# A helical minibinder against adenine phosphoribosyltransferase

The target was adenine phosphoribosyltransferase from Deinococci, a purine salvage enzyme that converts adenine to AMP. The site was a stretch of exposed β-strands with their adjoining loops, plus an arginine from a nearby helix.

Target sequence: METYPITVGGVTRHVPLIEPLPGRRIPLVEFLGDPEFTRAAAEALRPLVPKEAEILFTTETSPIPLTHVLAEALGLPYVVARRRRRPYMEDPIIQEVQTLTLGVGEVLWLDRRFAEKLLNQRVVLVSDVVASGETMRAMEKMVLRAGGHVVARLAVFRQGTPGLAVDTVAELPVL

Starting binder, 80 residues: SEAERLLRFTLRFAKEYLASSSSSSSSSGAALEDLYFFVRFGLGAVVLAAIIEADPGNEEAREKFAQYFEAFLEIRRQLQ

A model of the two together, with the target as the first chain:
Amino acid sequence: METYPITVGGVTRHVPLIEPLPGRRIPLVEFLGDPEFTRAAAEALRPLVPKEAEILFTTETSPIPLTHVLAEALGLPYVVARRRRRPYMEDPIIQEVQTLTLGVGEVLWLDRRFAEKLLNQRVVLVSDVVASGETMRAMEKMVLRAGGHVVARLAVFRQGTPGLAVDTVAELPVL
Amino acid sequence: SEAERLLRFTLRFAKEYLASSSSSSSSSGAALEDLYFFVRFGLGAVVLAAIIEADPGNEEAREKFAQYFEAFLEIRRQLQ
């Protein structure tokens, strides 16, 4: 399998090149199972977190280790939007993430008890990769609906040109 | 077809909800936003149901349908 070198904070990983659409190859970045690379990425994000930040917000699944390491380093709590409904959820916030494929997208779920942790808080959105920005847009809408205030949008990697402002550390190619 | 039944249900519910809201209560931004998502998830589920009918072995479409339909049902519950 062909690989591509990615470096963050002095740590390099050779990641697979995958072809999700014909003629378009992208590096597949993975933080799961990689504490060293995750720590390096979190440290690179840390200076971008506003001083007034009170809570981090991310989604399942791959951004979770990154967000956890960053939250621990900052002494902040964090909340995770789920990609599946759980039977015990009560009055969840439900948000569509739109995509171009099939004209339908993804669904994000945030149980009311976790949504309440965002109320009147200064929230930082965290992701591993931002491409179109549609997931970040959905996360921002969820924070607004929970009564919180987004003060920054962070991702380790930018791929292409996101449809909204996101602070990033590095750029991924589309080959 | 199941896609047609779901479409008719989605539109009828939305029409009846709007009629009830304008006659008995003042409009609310949150309530209209919830209705918007109800319609969005309902129409998405309709598209996915049609895809599954044309290709019953499409596991990706089945998974997305389950996601959209669950969201559709929960938002309906919240609107009631």

The structures were predicted, and each verdict on binding was computed from them rather than measured.

The starting binder met the target with its second and third helices. They covered the target's strand residues Ile94, Glu96, Val107 and Trp109, reached its loop at Val104 and Gly105, and paired charges with its Arg84, Arg85, Asp91 and Arg145. Each step made one or two substitutions in the running best and was judged against it.

## The edges of the site

Step 1 made Glu33→Asp in the binder's second helix, where the glutamate only grazed the target's Arg145. The substitution was predicted to be harmless but no improvement, and it was not kept. The shorter aspartate had no consistent target contact, and there had apparently been little to lose.

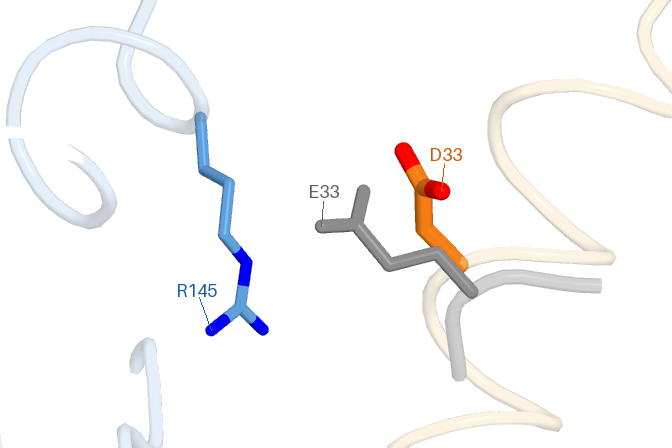
Binder Glu33→Asp near target Arg145, with the old side chain in gray, the new one in orange and target residues in blue. Only one of the repeated predictions is pictured each time, with dashes for its possible hydrogen bonds; the text counts only contacts that most of the models share.

Step 2 combined Val47→Lys/Ile75→Leu. Val47, on the second helix, had no regular partner on the target, while Ile75, on the third, rested against the target's Ile94. Predicted affinity was higher, and this became the running best. Lys47 brushed the target's loop at Leu102, Gly103 and Val104, Leu75 stayed against Ile94, and the binder's Phe37 gained contact with the target's Glu96. Either the lysine's reach or the leucine's shape could have helped, but this step did not separate them.

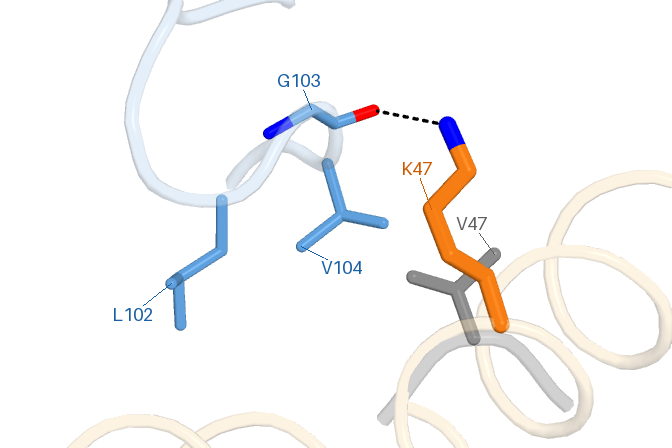
Binder Val47→Lys with target Leu102, Gly103 and Val104.

Step 3 tried Glu63→Asp on the third helix. This glutamate had paired with the target's Arg84 in the starting model but had no stable contact in the running best. The modelled interaction was essentially unchanged, so Glu63 stayed. Asp63 did form a salt bridge with Arg84, which suggested that this charge pair was worth little, perhaps because water competed for both partners.

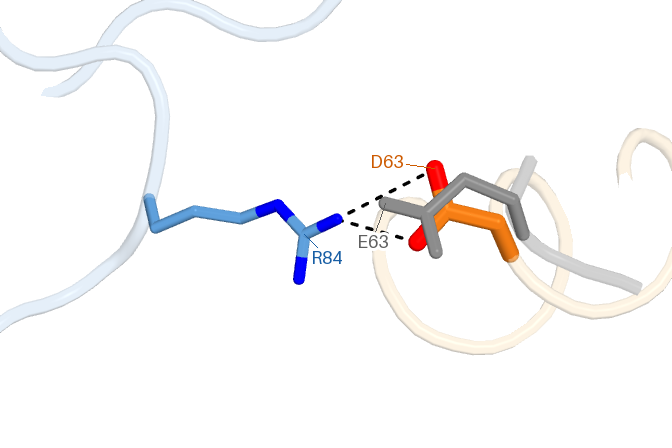
Binder Glu63→Asp with target Arg84.

## The strand face and its borders

In step 4, Lys64→Ile replaced a binder lysine that hydrogen-bonded to the backbone of the target's Gly105. Predicted affinity fell sharply, and the variant was dropped. Ile64 only skimmed Gly105, and the binder's Leu48 lost its contact with the target's Val104, although Lys47 gained a hydrogen bond to the target's backbone at Leu102. An isoleucine side chain cannot donate a hydrogen bond, so the binder had probably lost an anchor on this loop.

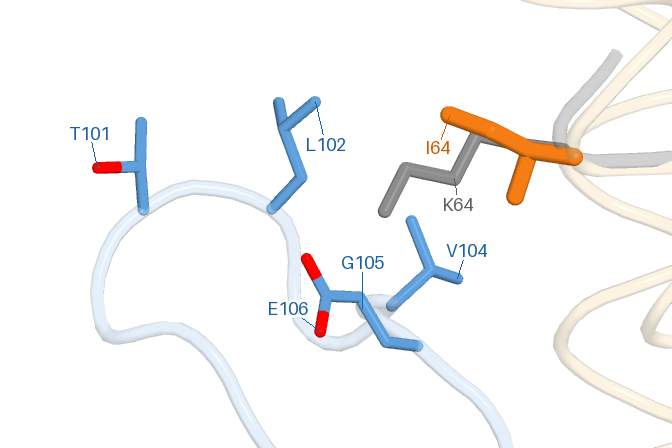
Binder Lys64→Ile with target Thr101, Leu102, Val104, Gly105 and Glu106.

Step 5 introduced Ala71→Pro in the third helix, where the alanine lay against the target's Trp109. The variant underperformed badly in silico and was set aside. Proline actually touched more of the target, adding Ile94 and Val107 to Trp109. However, it lacks the amide hydrogen needed within a helix, and backbone strain or crowding probably outweighed the added contact.

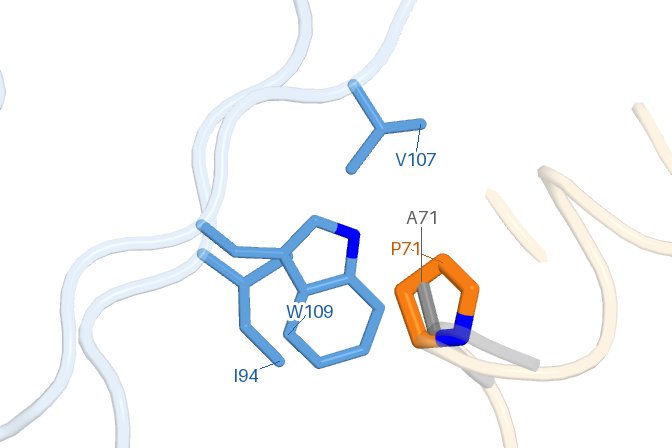
Binder Ala71→Pro with target Ile94, Val107 and Trp109.

Step 6, Phe41→Asp, replaced a ring on the second helix that spanned the target's Ile94, Glu96 and Val107. This was predicted to be very harmful, and Phe41 was retained. The binder could no longer be placed reliably on the target. Aspartate would have uncovered two hydrophobic side chains and brought a negative charge close to Glu96, both plausible causes.

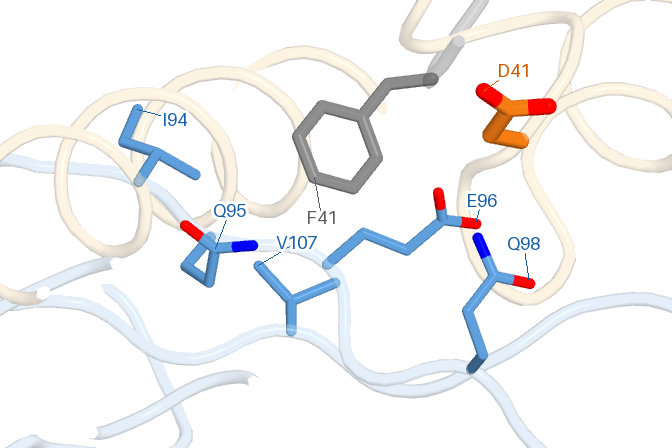
Binder Phe41→Asp, laid onto the earlier design's pose, with target Ile94, Gln95, Glu96, Gln98 and Val107.

Step 7 repeated Glu33→Asp, now in a background where the glutamate lay against the target's Arg145 and formed a salt bridge with it. This time the substitution was predicted to be helpful, and it was carried forward. Asp33 still leaned on Arg145 but made no salt bridge, so the contacts did not explain the gain. The contrast with step 1 suggested that a substitution's value could depend on the rest of the binder.

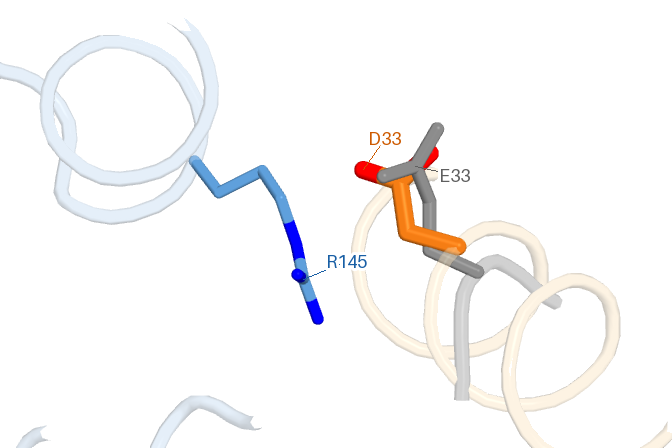
Binder Glu33→Asp with target Arg145.

Step 8 made Phe41→Trp, enlarging the binder's ring over the target's Ile94, Glu96 and Val107. The modelled interaction became much weaker, and the substitution was discarded. No trustworthy bound arrangement emerged. Aromatic character alone was evidently insufficient, and the indole may have been too large for the space the phenyl ring filled.

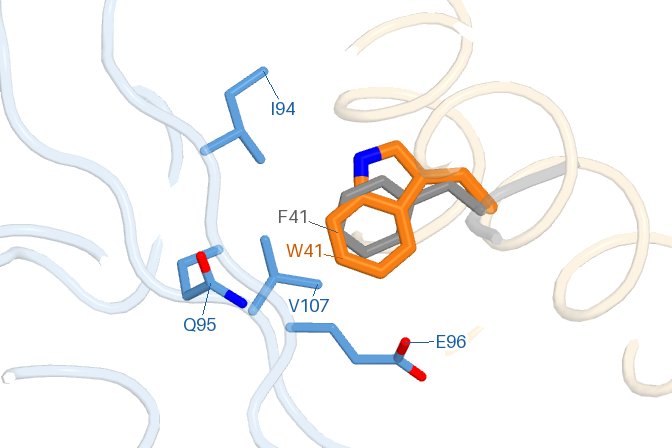
Binder Phe41→Trp with target Ile94, Gln95, Glu96 and Val107.

## Around the target's Glu96 and Ile94

Step 9 paired Arg40→Glu/Leu48→Phe on the second helix. Arg40 had lain along the target's Glu96 in a salt bridge, and Leu48 had contacted the target's Val104. Predicted affinity was far lower, and neither change was kept. The binder's position became too uncertain to read contacts from. Repulsion between Glu40 and Glu96 was a likely factor, though the bulkier residue at position 48 could also have contributed.

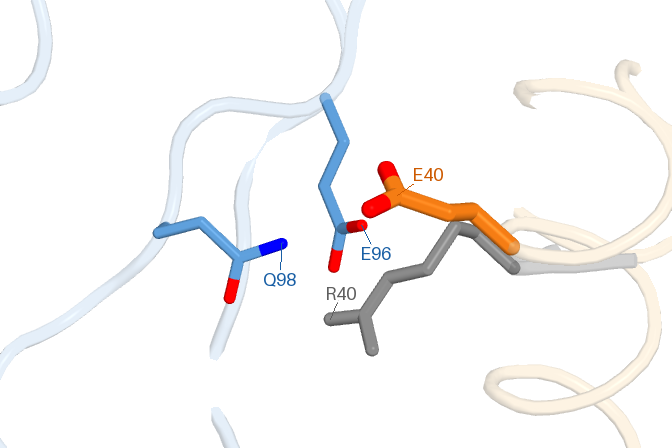
Binder Arg40→Glu with target Glu96 and Gln98.

Step 10 put Tyr68→Pro into the third helix. The tyrosine had nestled among the target's Glu96, Val104, Gly105 and Val107, hydrogen-bonding to Glu96 and the Gly105 backbone. The variant fell far short of the running best in silico and was dropped. It had no dependable placement on the target. Proline removed both the ring and its hydroxyl and probably disturbed the helix too, effects that could not be told apart.

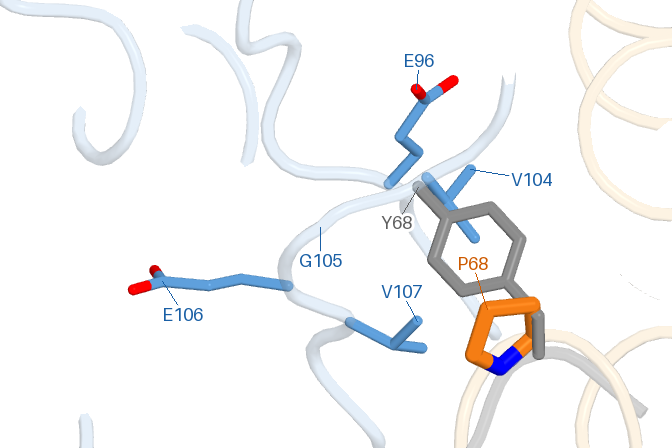
Binder Tyr68→Pro with target Glu96, Val104, Gly105, Glu106 and Val107.

Step 11, Leu75→Ile, restored the original residue where the binder's leucine met the target's Ile94. Predicted affinity was lower, so Leu75 remained. Isoleucine also contacted Ile94, but elsewhere the binder's Asp33 came away from the target's Arg145. By isolating one half of step 2, this reversal supported a contribution from leucine, perhaps because it suits a helix better than β-branched isoleucine does.

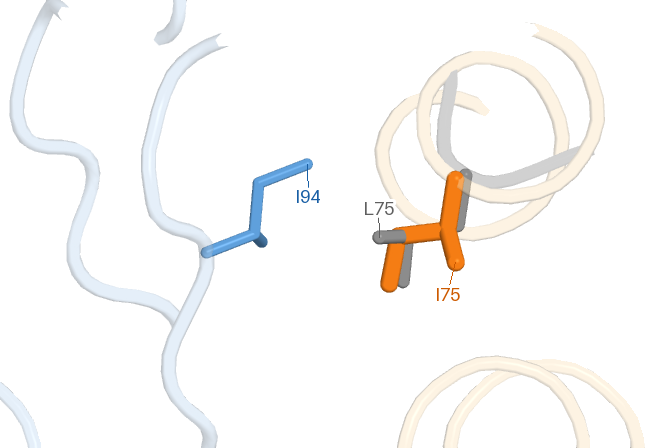
Binder Leu75→Ile with target Ile94.

Step 12 made Phe37→Tyr/Arg40→His. The binder's Phe37 had covered the target's Gln95, Glu96 and Arg145, while Arg40 supplied the salt bridge to Glu96. Together the substitutions were predicted to be strongly harmful, and both were rejected. Tyr37 gained a hydrogen bond to Gln95 and stayed against Arg145 but left Glu96, His40 contacted and hydrogen-bonded to Glu96, and the binder's Asp33 lost Arg145. The new hydrogen bonds may have been poor compensation for the salt bridge, although neither substitution could be blamed alone.

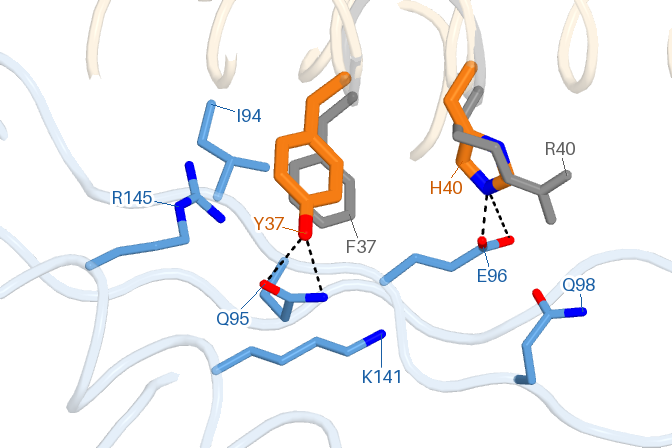
Binder Phe37→Tyr/Arg40→His with target Ile94, Gln95, Glu96, Gln98, Lys141 and Arg145.

## The flanking loops and charged side chains

Step 13 combined Tyr36→Val/Glu70→Gly. The binder's Tyr36 had only just reached the target's Gln98, whereas Glu70 lay against the target's Arg85 and Trp109. The modelled interaction weakened greatly, leaving the running best as it was. Val36 made no lasting contact, and Gly70 hardly reached Trp109.

Other contacts shifted as well. The binder's Lys47, Leu48 and Lys64 settled against the target's Gly103, Leu102 and Thr101, respectively, while its Asp33, Phe37 and Gln78 lost their packing against the target's Arg145, Glu96 and Asp91. Glycine may have both removed useful surface and loosened the third helix, but the valine could have shared the cost.

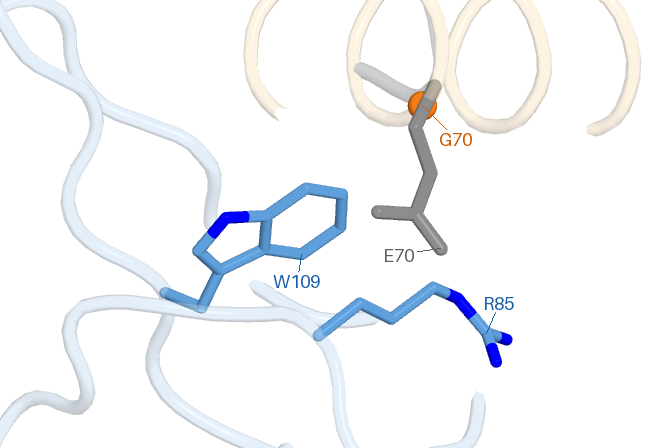
Binder Glu70→Gly with target Arg85 and Trp109.

In step 14, Phe41→Tyr/Ala71→Ser added a hydroxyl to each of two binder residues, the first facing the target's Ile94, Glu96 and Val107, the second its Trp109. Predicted affinity dropped steeply, and the pair was not adopted. The model offered no reliable binding geometry. Burying hydroxyls against a largely nonpolar surface was a plausible penalty at either position or both.

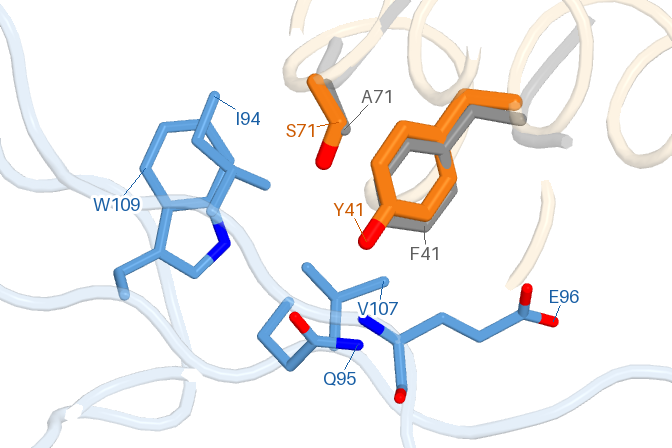
Binder Phe41→Tyr/Ala71→Ser with target Ile94, Gln95, Glu96, Val107 and Trp109.

Step 15 tried Lys47→Leu, where the binder's lysine lightly touched the target's Leu102, Gly103 and Val104. Leucine underperformed in silico, and Lys47 was kept. Only a glancing contact with Val104 remained. A long, flexible, charged side chain may have suited this loop edge better, though such light contacts were thin evidence for a mechanism.

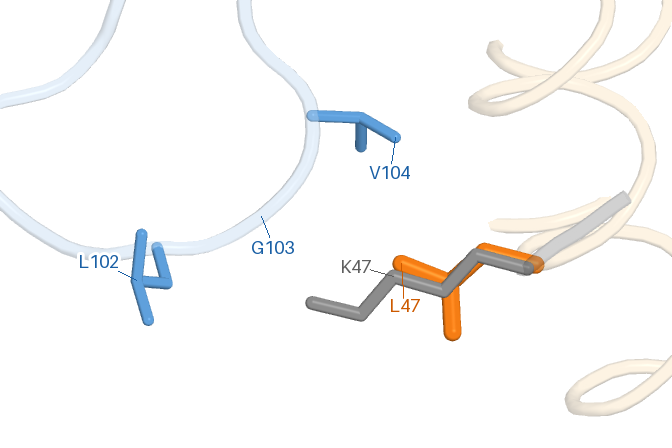
Binder Lys47→Leu with target Leu102, Gly103 and Val104.

Step 16 made Arg40→Gln, changing only the binder's salt-bridge partner for the target's Glu96. The modelled interaction got weaker, so the arginine stayed. Gln40 scarcely reached Glu96, and new contacts from the binder's Leu48 and Ile51 to the target's Leu102 did not make up the difference. Consistent with steps 9 and 12, position 40 appeared to need arginine's positive charge, its reach, or both.

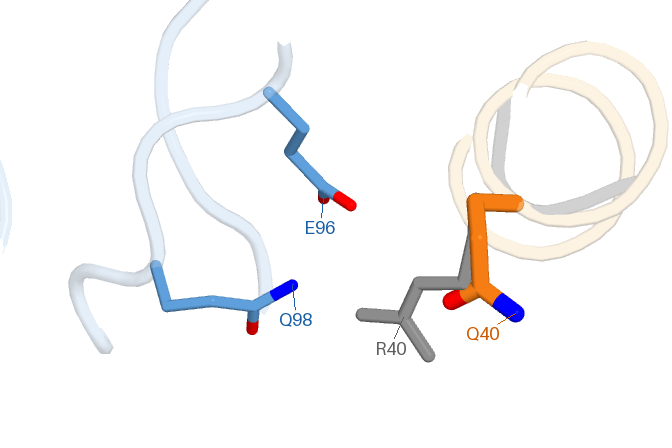
Binder Arg40→Gln with target Glu96 and Gln98.

Step 17, Asp34→Asn, neutralized a second-helix residue that formed a salt bridge with the target's Arg145. The variant outperformed the running best in silico and replaced it. Asn34 kept only a faint contact with Arg145, so the contacts gave no clear reason. One possibility was that removing a negative charge beside the binder's Asp33 eased local repulsion.

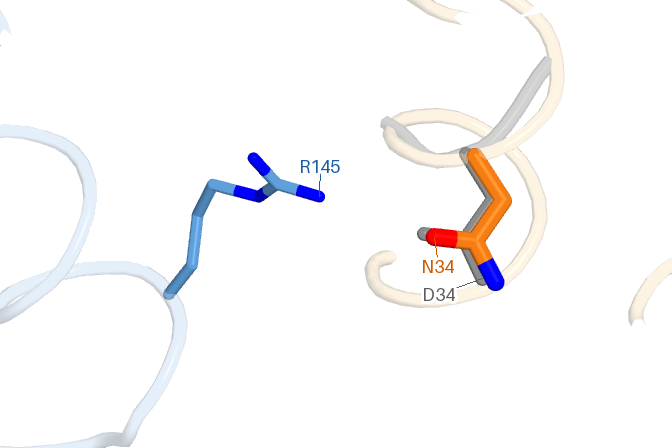
Binder Asp34→Asn with target Arg145.

Step 18 made Glu60→Asp on the third helix, at a position without any persistent target contact. Predicted affinity was about the same, and Glu60 was left in place. Aspartate found no steady partner either, which probably explained the indifference.

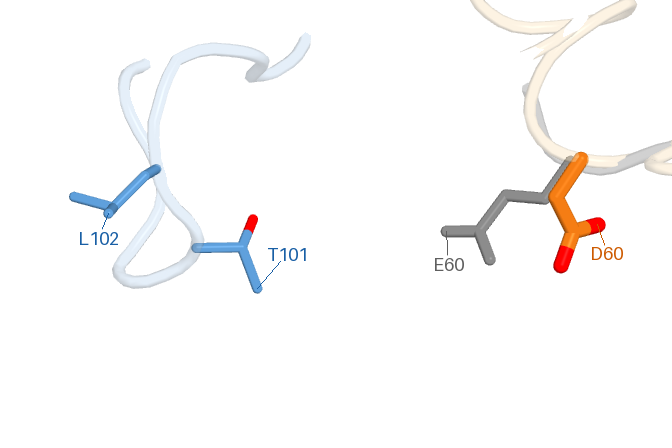
Binder Glu60→Asp with target Thr101 and Leu102.

## The interface as a whole

The best design overall came from step 17 and carried Glu33→Asp/Asp34→Asn/Val47→Lys/Ile75→Leu. It far outperformed the starting binder in silico, and its interface was predicted with confidence.

Final binder: SEAERLLRFTLRFAKEYLASSSSSSSSSGAALDNLYFFVRFGLGAVKLAAIIEADPGNEEAREKFAQYFEAFLELRRQLQ

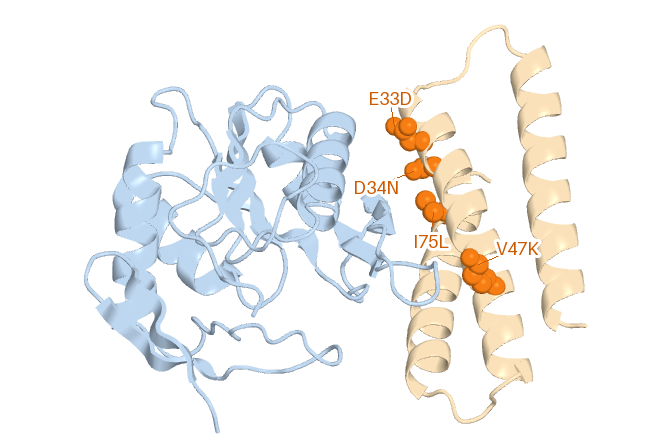
The whole final complex, with the target in pale blue, the binder in pale orange and the side chains that differ from the start as orange spheres.

The predictions favored preserving the binder's central contacts: Phe41 over the target's Ile94, Glu96 and Val107, Tyr68 bonded to its Glu96 and Gly105 backbone, a long positive Arg40 opposite Glu96, and Lys64 donating a hydrogen bond to Gly105. The binder's small Ala71 against the target's Trp109 was also retained, as were its Phe37, Leu48 and Glu70, although those three were changed only in pairs.

Toward the edges of the binder, the models preferred leucine to isoleucine at 75, lysine to leucine at 47, neutral asparagine at 34 and, in the later background, aspartate at 33. Salt bridges to the target's Arg84 and Arg145 seemed much less valuable than the one to Glu96. The predictions argued against proline in the third helix, an acidic or larger residue at binder position 41 and loss of the positive charge at 40. They also gave no reason to favor extra contacts at the expense of these central ones.